How does a nanobody grip a surface where greasy side chains sit among polar and charged ones? Covering the hydrocarbon is favorable, but any polar group buried along the way gives up water and needs a new partner. The site here poses that problem across helices, strands and loops of an HNH nuclease domain-containing protein.

Target sequence: MKPIDRFNSKVKPKGSCLEWQASRFSSGYGQFFADGKNHRAHRWLYEHVNGKLSDGLVVRHTCDNPACVNIEHLEVGTQQDNINDKVLRGRQLRGENHGRALLTREDVERIRESNETHRELAKRFSVSEGCINNIKLRRTWK

Starting nanobody: EVQLVESGGGLVQAGGSLRLSCVASGITLSNRTLAWYRQPPGNERDWVATIQGDLPLYADSVKGRFTVSRDNAKNTLYLQMNSLEPEDTATYYCWDFTDIIWGQGTLVTVSS

All structures and binding outcomes here are computed predictions, not laboratory measurements. Numbering runs sequentially along each chain, without an antibody numbering scheme. Substitutions are always in the binder, and each variant is built on and compared with the reference, the best design so far.

## Position 33

Q: Does T33->S damage the interface?

A: Yes, predicted binding suffers. In CDR1, T33 rests against target N70 and hydrogen-bonds to it, while its backbone bonds to target E72. With serine, the model finds no reliable pose. Serine keeps the hydroxyl, so the missing methyl probably helps fill the space or orient that hydroxyl.

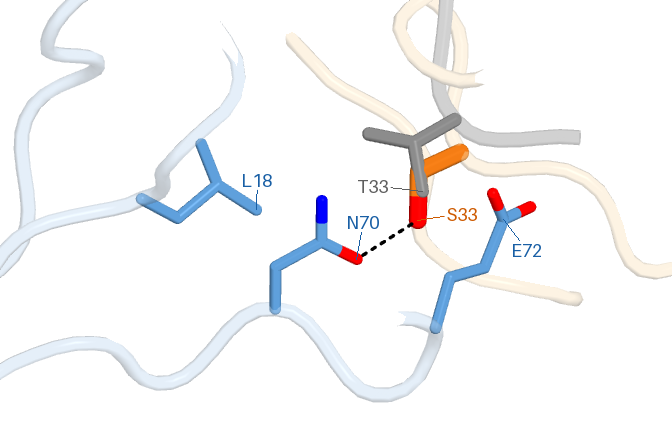
T33->S near target L18, N70 and E72, with the old side chain gray, the new one orange and target residues blue. The close-ups each come from a single predicted structure, whose polar contacts are dashed; the description keeps to bonds found in a majority of the models.

## Position 56

Q: Plainly, does P56->L help or harm?

A: It harms predicted binding. The backbone of CDR2's P56 hydrogen-bonds to target N8, whereas the leucine variant has no dependable placement. Proline's ring restricts the backbone and may help shape this loop.

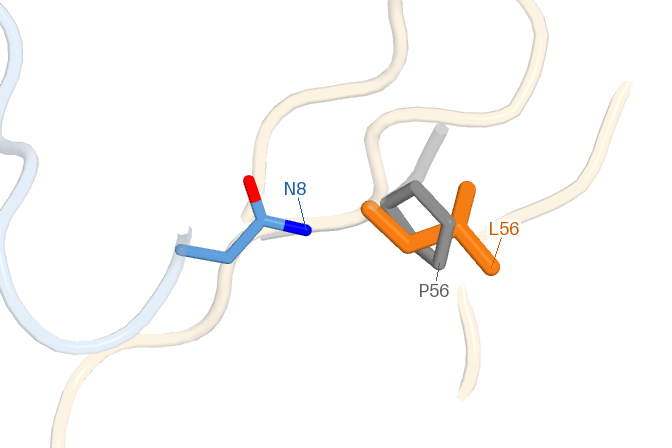
P56->L near target N8, laid onto the earlier pose.

## Positions 33, 57 and 100

Q: Would ordering T33->M, L57->N and I100->L give me a better binder?

A: No, a worse one is predicted. The variant removes the hydroxyl facing target N70, makes the CDR2 side chain against target N8 and V11 polar, and reshapes a CDR3 residue that grazes target S16. No convincing pose emerges, and the blame cannot be divided.

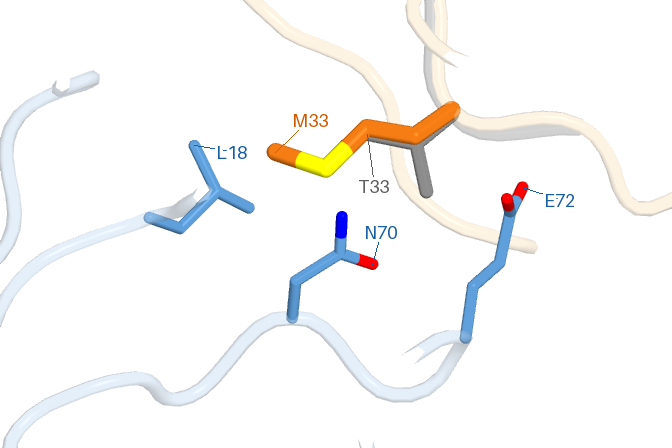
T33->M near target L18, N70 and E72, laid onto the earlier pose.

## Positions 32, 55 and 57

Q: Do R32->S, L55->A and L57->S cost us anything?

A: Yes, predicted binding drops. R32 only brushes target E72, but L55 lies against target I4, and L57 against N8 and V11. The variant's placement is uncertain. Shortening both leucines plausibly strips away hydrophobic cover, though no substitution is isolated.

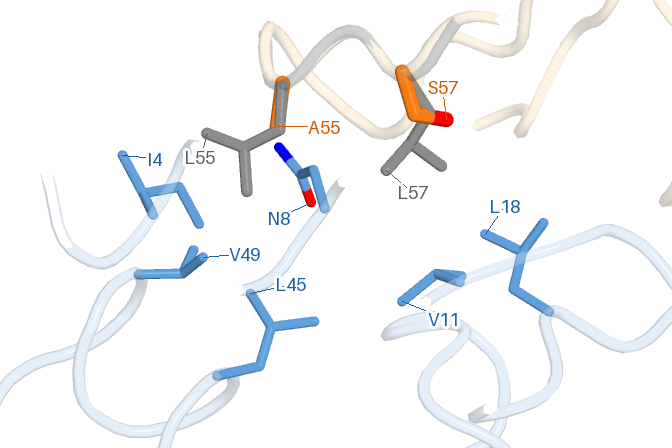
L57->S and L55->A near target I4, N8 and V11, laid onto the earlier pose.

## Positions 32 and 54

Q: True or false: R32->K with D54->S boosts affinity.

A: False; predicted affinity stays about level. Lysine keeps the positive charge and meets target E72 more closely, while position 54 has no lasting target contact either way. The pose moves without benefit, and the starting design remains the reference.

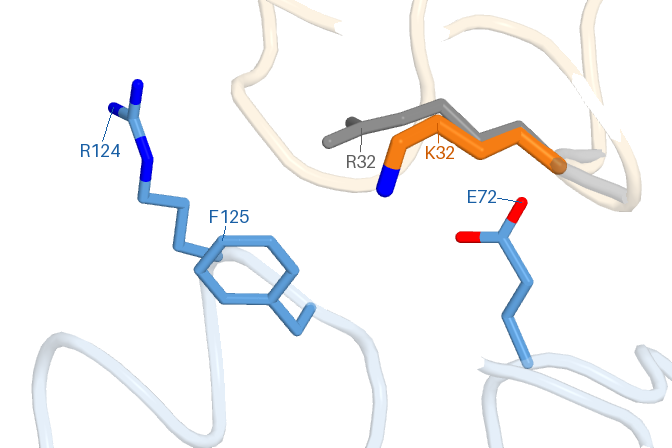
R32->K near target E72, R124 and F125, with the old binder laid onto the new pose.

## Positions 56, 97 and 98

Q: Can you tell me whether P56->A, F97->Y and T98->P damage the interface?

A: Yes, binding likely suffers. In the reference, P56 bonds to target N8, F97 covers target P13, S16 and L18, and T98 hydrogen-bonds to target E72. The variant yields no trustworthy pose. Altered backbone freedom in either loop, or a hydroxyl added near hydrocarbon, could be responsible.

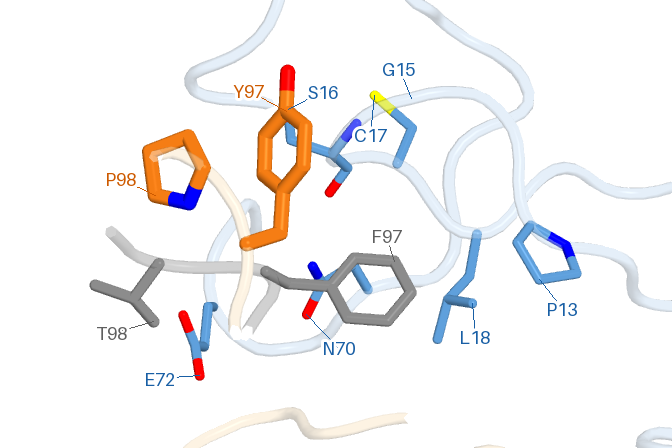
F97->Y and T98->P near target P13, S16, L18 and E72, laid onto the earlier pose.

## Position 50

Q: Does T50->V help or harm?

A: It helps predicted binding greatly. Both side chains sit against target L18, and they have nearly the same shape. Valine replaces a hydroxyl with a methyl, which probably avoids burying a polar group against a leucine that cannot hydrogen-bond to it. This variant becomes the reference.

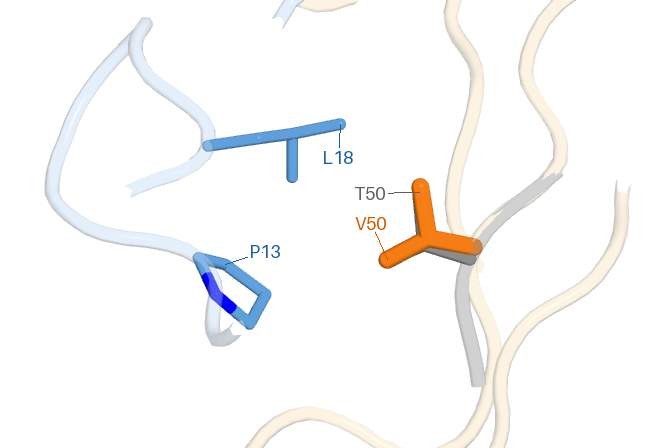
T50->V beside target P13 and L18.

## Position 57

Q: Would L57->I give me a better binder?

A: No, an equivalent one is predicted. In the current reference, L57 contacts target N8. Isoleucine also reaches target V11, and binder V50 gains target P13. The added contacts bring no clear advantage, so the reference stands.

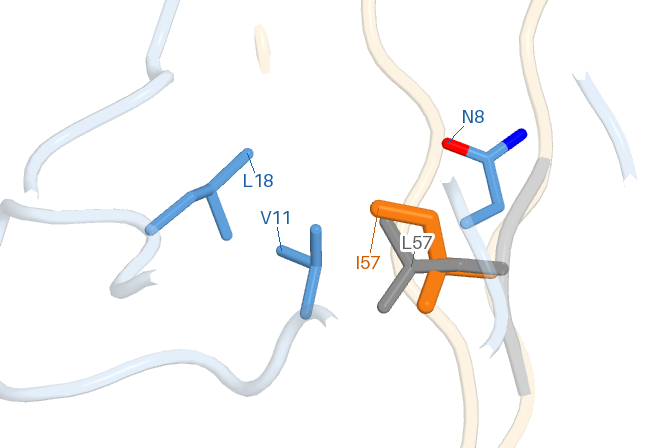
L57->I near target N8, V11 and L18, with the old binder laid onto the new pose.

## Position 55

Q: Does L55->V cost us anything?

A: Yes, computed binding weakens. Valine still meets target I4, but the pose shifts and binder D96 comes close to target E72, another negative charge. The shorter side chain may force a less comfortable seating, with repulsion as part of the price.

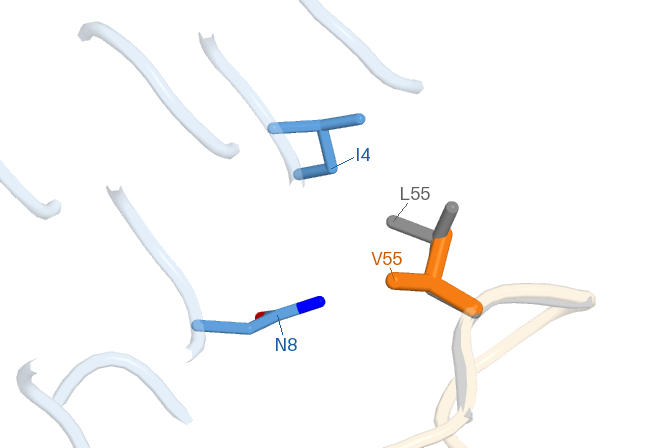
L55->V near target I4 and N8, with the old binder laid onto the new pose.

## Positions 32, 55 and 57 again

Q: True or false: R32->F, L55->M and L57->Y boost affinity.

A: False; predicted affinity falls sharply. F32 leans on target E72, M55 extends beyond target I4 to L45 and V49, and Y57 hydrogen-bonds to target N8 and reaches V11. However, the pose shifts, and while binder V50 gains target P13, binder T33 loses its packing against E72. The new contacts may come at the expense of overall fit.

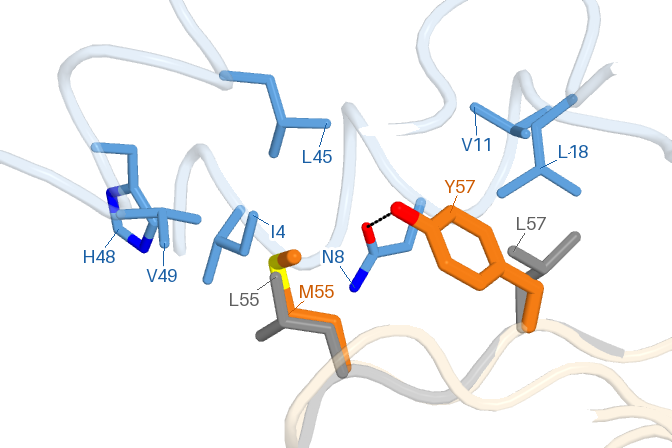
L55->M and L57->Y near target I4, N8, V11, L45 and V49, with the old binder laid onto the new pose.

## Positions 57, 98 and 100

Q: Do L57->I, T98->A and I100->E damage the interface?

A: No, they likely benefit binding. I57 again adds target V11, and binder V50 reaches target P13. A98 gives up the hydrogen bond to target E72, while E100 turns a glancing contact with target S16 into packing and a hydrogen bond. A carboxylate suits serine's hydroxyl. Since L57->I alone is neutral, the CDR3 changes probably contribute, but neither is isolated. All three enter the reference.

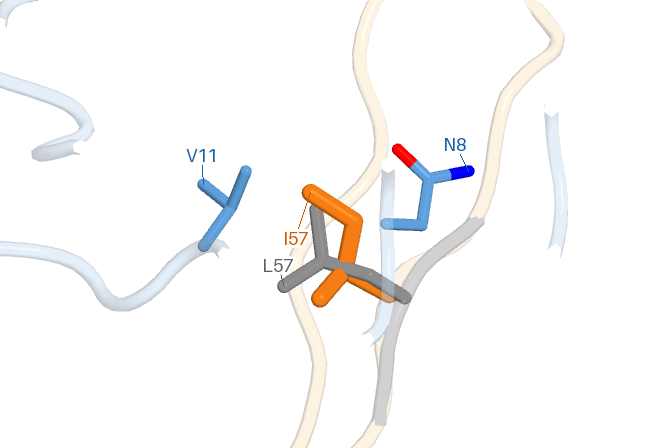
L57->I near target N8 and V11, with the old binder laid onto the new pose.

## Positions 30 and 53

Q: Do S30->Y and G53->N help or harm?

A: Neither, really, in the prediction. Position 30 loses a faint contact with target A101. G53 only skims target L102, whereas N53 lies against target V49 and I71. Binder Q52 also gains packing on I71, and P56 bonds to target N8. Placing an amide against hydrocarbon may offset these gains. Neither substitution is kept.

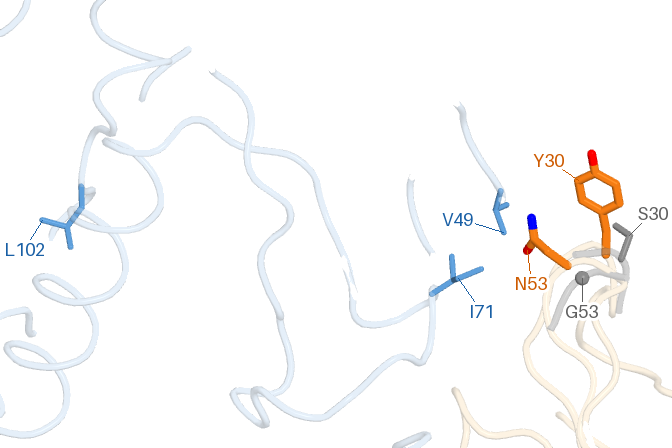
G53->N and S30->Y, with target V49, I71 and L102.

## Positions 31, 33 and 52

Q: Would ordering N31->V, T33->N and Q52->Y give me a better binder?

A: No, a far worse one is predicted. All three original residues make hydrogen bonds: N31 to the backbone of target L102, T33 to target N70 and E72, and Q52 to the backbone of target V69 and I71. The variant has no credible pose. Such bonds need precise geometry, which these replacements probably disrupt, though their shares are unknown.

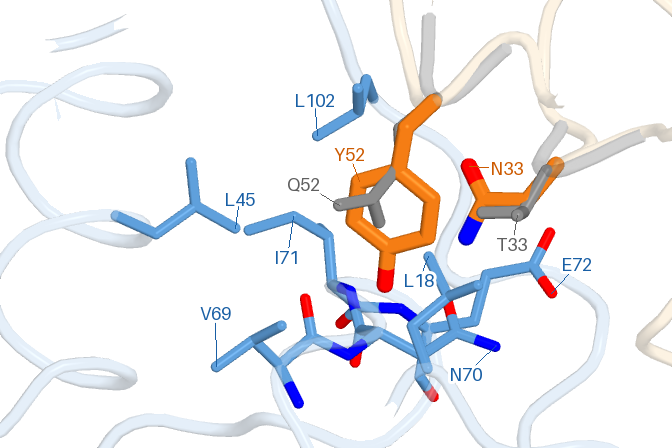
Q52->Y and T33->N near target V69, N70, I71 and E72, laid onto the earlier pose.

## Positions 32, 50 and 54

Q: Do R32->G, V50->G and D54->E cost us anything?

A: Yes, a great deal of predicted binding. G50 loses valine's contacts with target P13 and L18. Position 32 still brushes target E72, and position 54 loses light contacts with target L102 and T104. The pose shifts, and gains elsewhere, including binder F97 against target C17, do not compensate. The gap at 50 is the likeliest cause, though glycines may also loosen the loops.

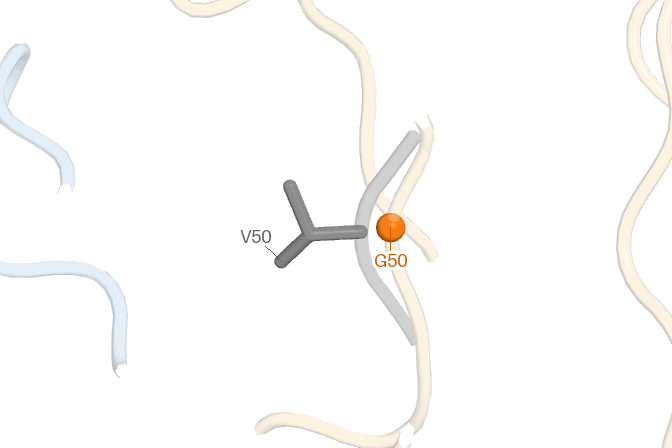
V50->G, with the old binder laid onto the new pose and no target residue close enough to draw.

## Positions 34 and 53

Q: True or false: L34->M with G53->V boosts affinity.

A: True, predicted affinity rises. V53 puts hydrocarbon against target V49, where glycine has no side chain to offer. Position 34 has no lasting target contact before or after. That points toward V53, although M34 could act indirectly. Both are carried into the reference.

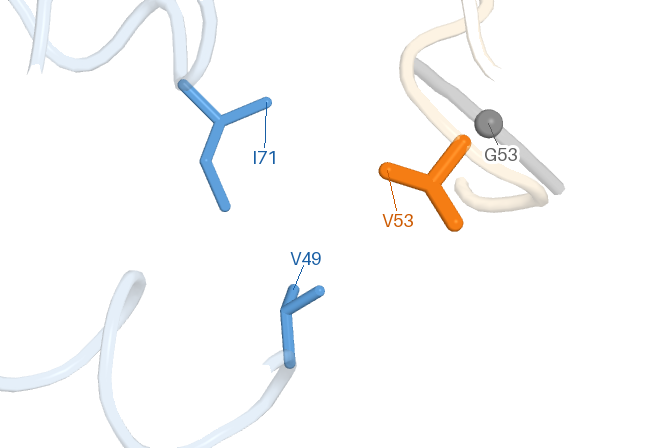
G53->V near target V49 and I71, with the old binder laid onto the new pose.

## Positions 55 and 99

Q: Can you tell me whether L55->I and D99->N damage the interface?

A: No, binding likely holds. Isoleucine matches leucine's size and keeps the contact with target I4, while position 99 makes no steady contact in either form. Binder Q52 gains packing on target I71 and P56 bonds to target N8, without clear benefit. The reference is unchanged.

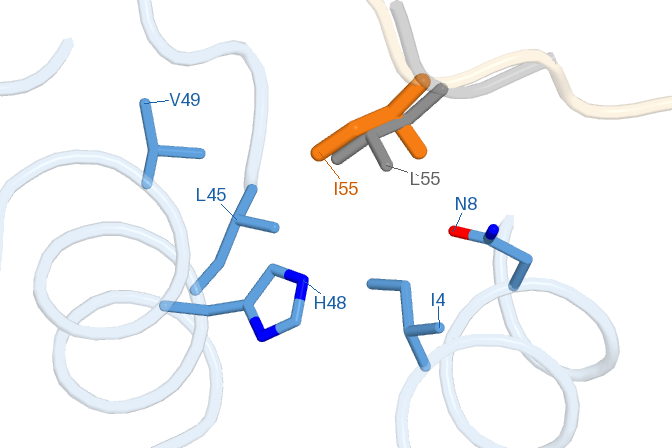
L55->I near target I4, N8, L45, H48 and V49.

## Position 97

Q: Plainly, does F97->L help or harm?

A: It harms predicted binding severely. Leucine keeps target S16 and L18 but loses P13. The pose shifts: despite gains at binder Q52 and P56, T33 no longer packs against target E72, and E100 loses its bond to S16. The broad, flat ring probably spans this patch and steadies the surrounding contacts.

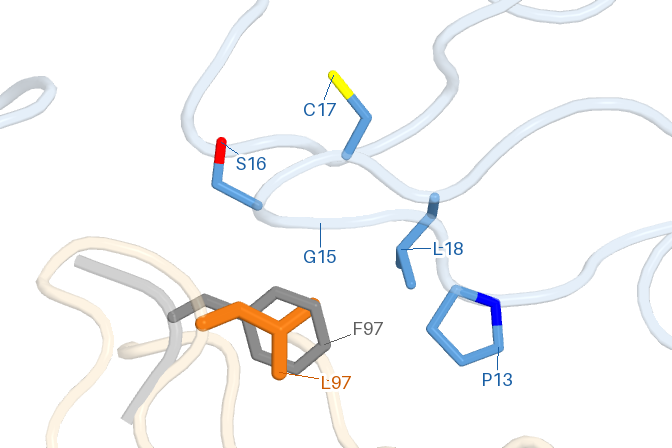
F97->L near target P13, S16 and L18, with the old binder laid onto the new pose.

## Positions 32, 54 and 56

Q: Would R32->K, D54->S and P56->L give me a better binder?

A: No, a worse one is predicted, and it is not kept. Local contacts hardly change: position 32 grazes target E72, 56 grazes target N8, and 54 stays clear. Farther away, binder E100 loses its bond to target S16, which those contacts do not explain. P56->L is the main suspect, since on the starting design it hurts while the other pair is neutral.

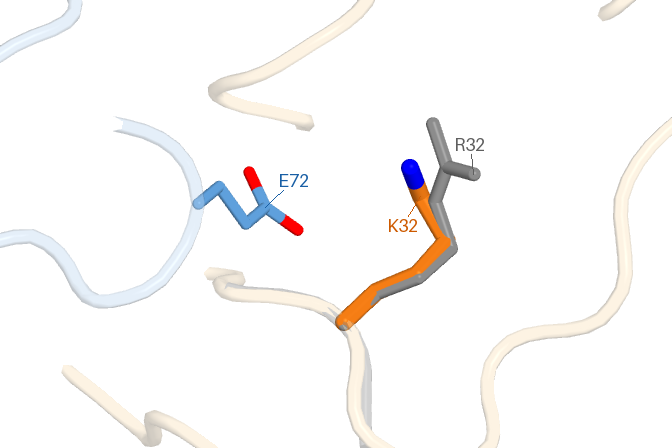
R32->K beside target E72.

## What the target wants

The best design carries L34->M, T50->V, G53->V, L57->I, T98->A and I100->E. It has a confidently modelled interface and is predicted to bind far better than the start.

Final nanobody: EVQLVESGGGLVQAGGSLRLSCVASGITLSNRTMAWYRQPPGNERDWVAVIQVDLPIYADSVKGRFTVSRDNAKNTLYLQMNSLEPEDTATYYCWDFADEIWGQGTLVTVSS

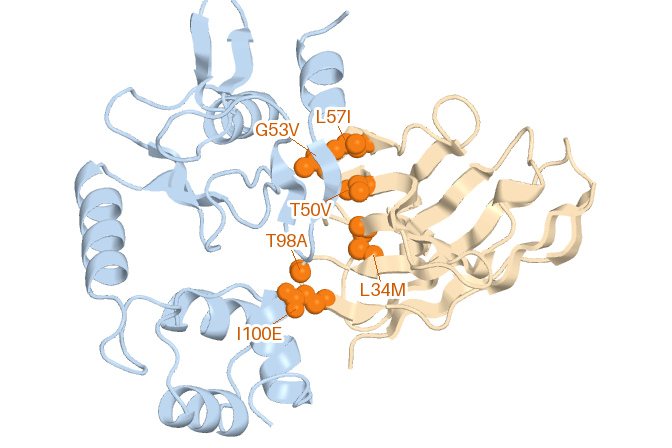
The final complex, with the target pale blue, the binder pale orange and side chains that differ from the start as orange spheres.

The predictions favor a hydrophobic core over target P13 and L18, with valine at binder position 50 and phenylalanine at 97. Framework W47 lies alongside on target K12 and P13, though it is never varied. CDR2 extends the cover with moderately sized aliphatic side chains: valine at 53 against target V49, leucine or isoleucine at 55 against I4, and either of those at 57 by N8 and V11.

The favored polar residues have specific partners: binder T33 with target N70 and E72, Q52 with the backbone of target V69 and I71, and E100 with target S16. Only threonine's value is isolated by a single substitution. Proline remains the preferred residue at 56.

The predictions argue against a hydroxyl or a gap at 50, shrinking 33 or 55, and trading the ring at 97 for leucine. They also caution against adding bulk merely to collect contacts, since more contact can accompany a shifted pose and weaker predicted binding.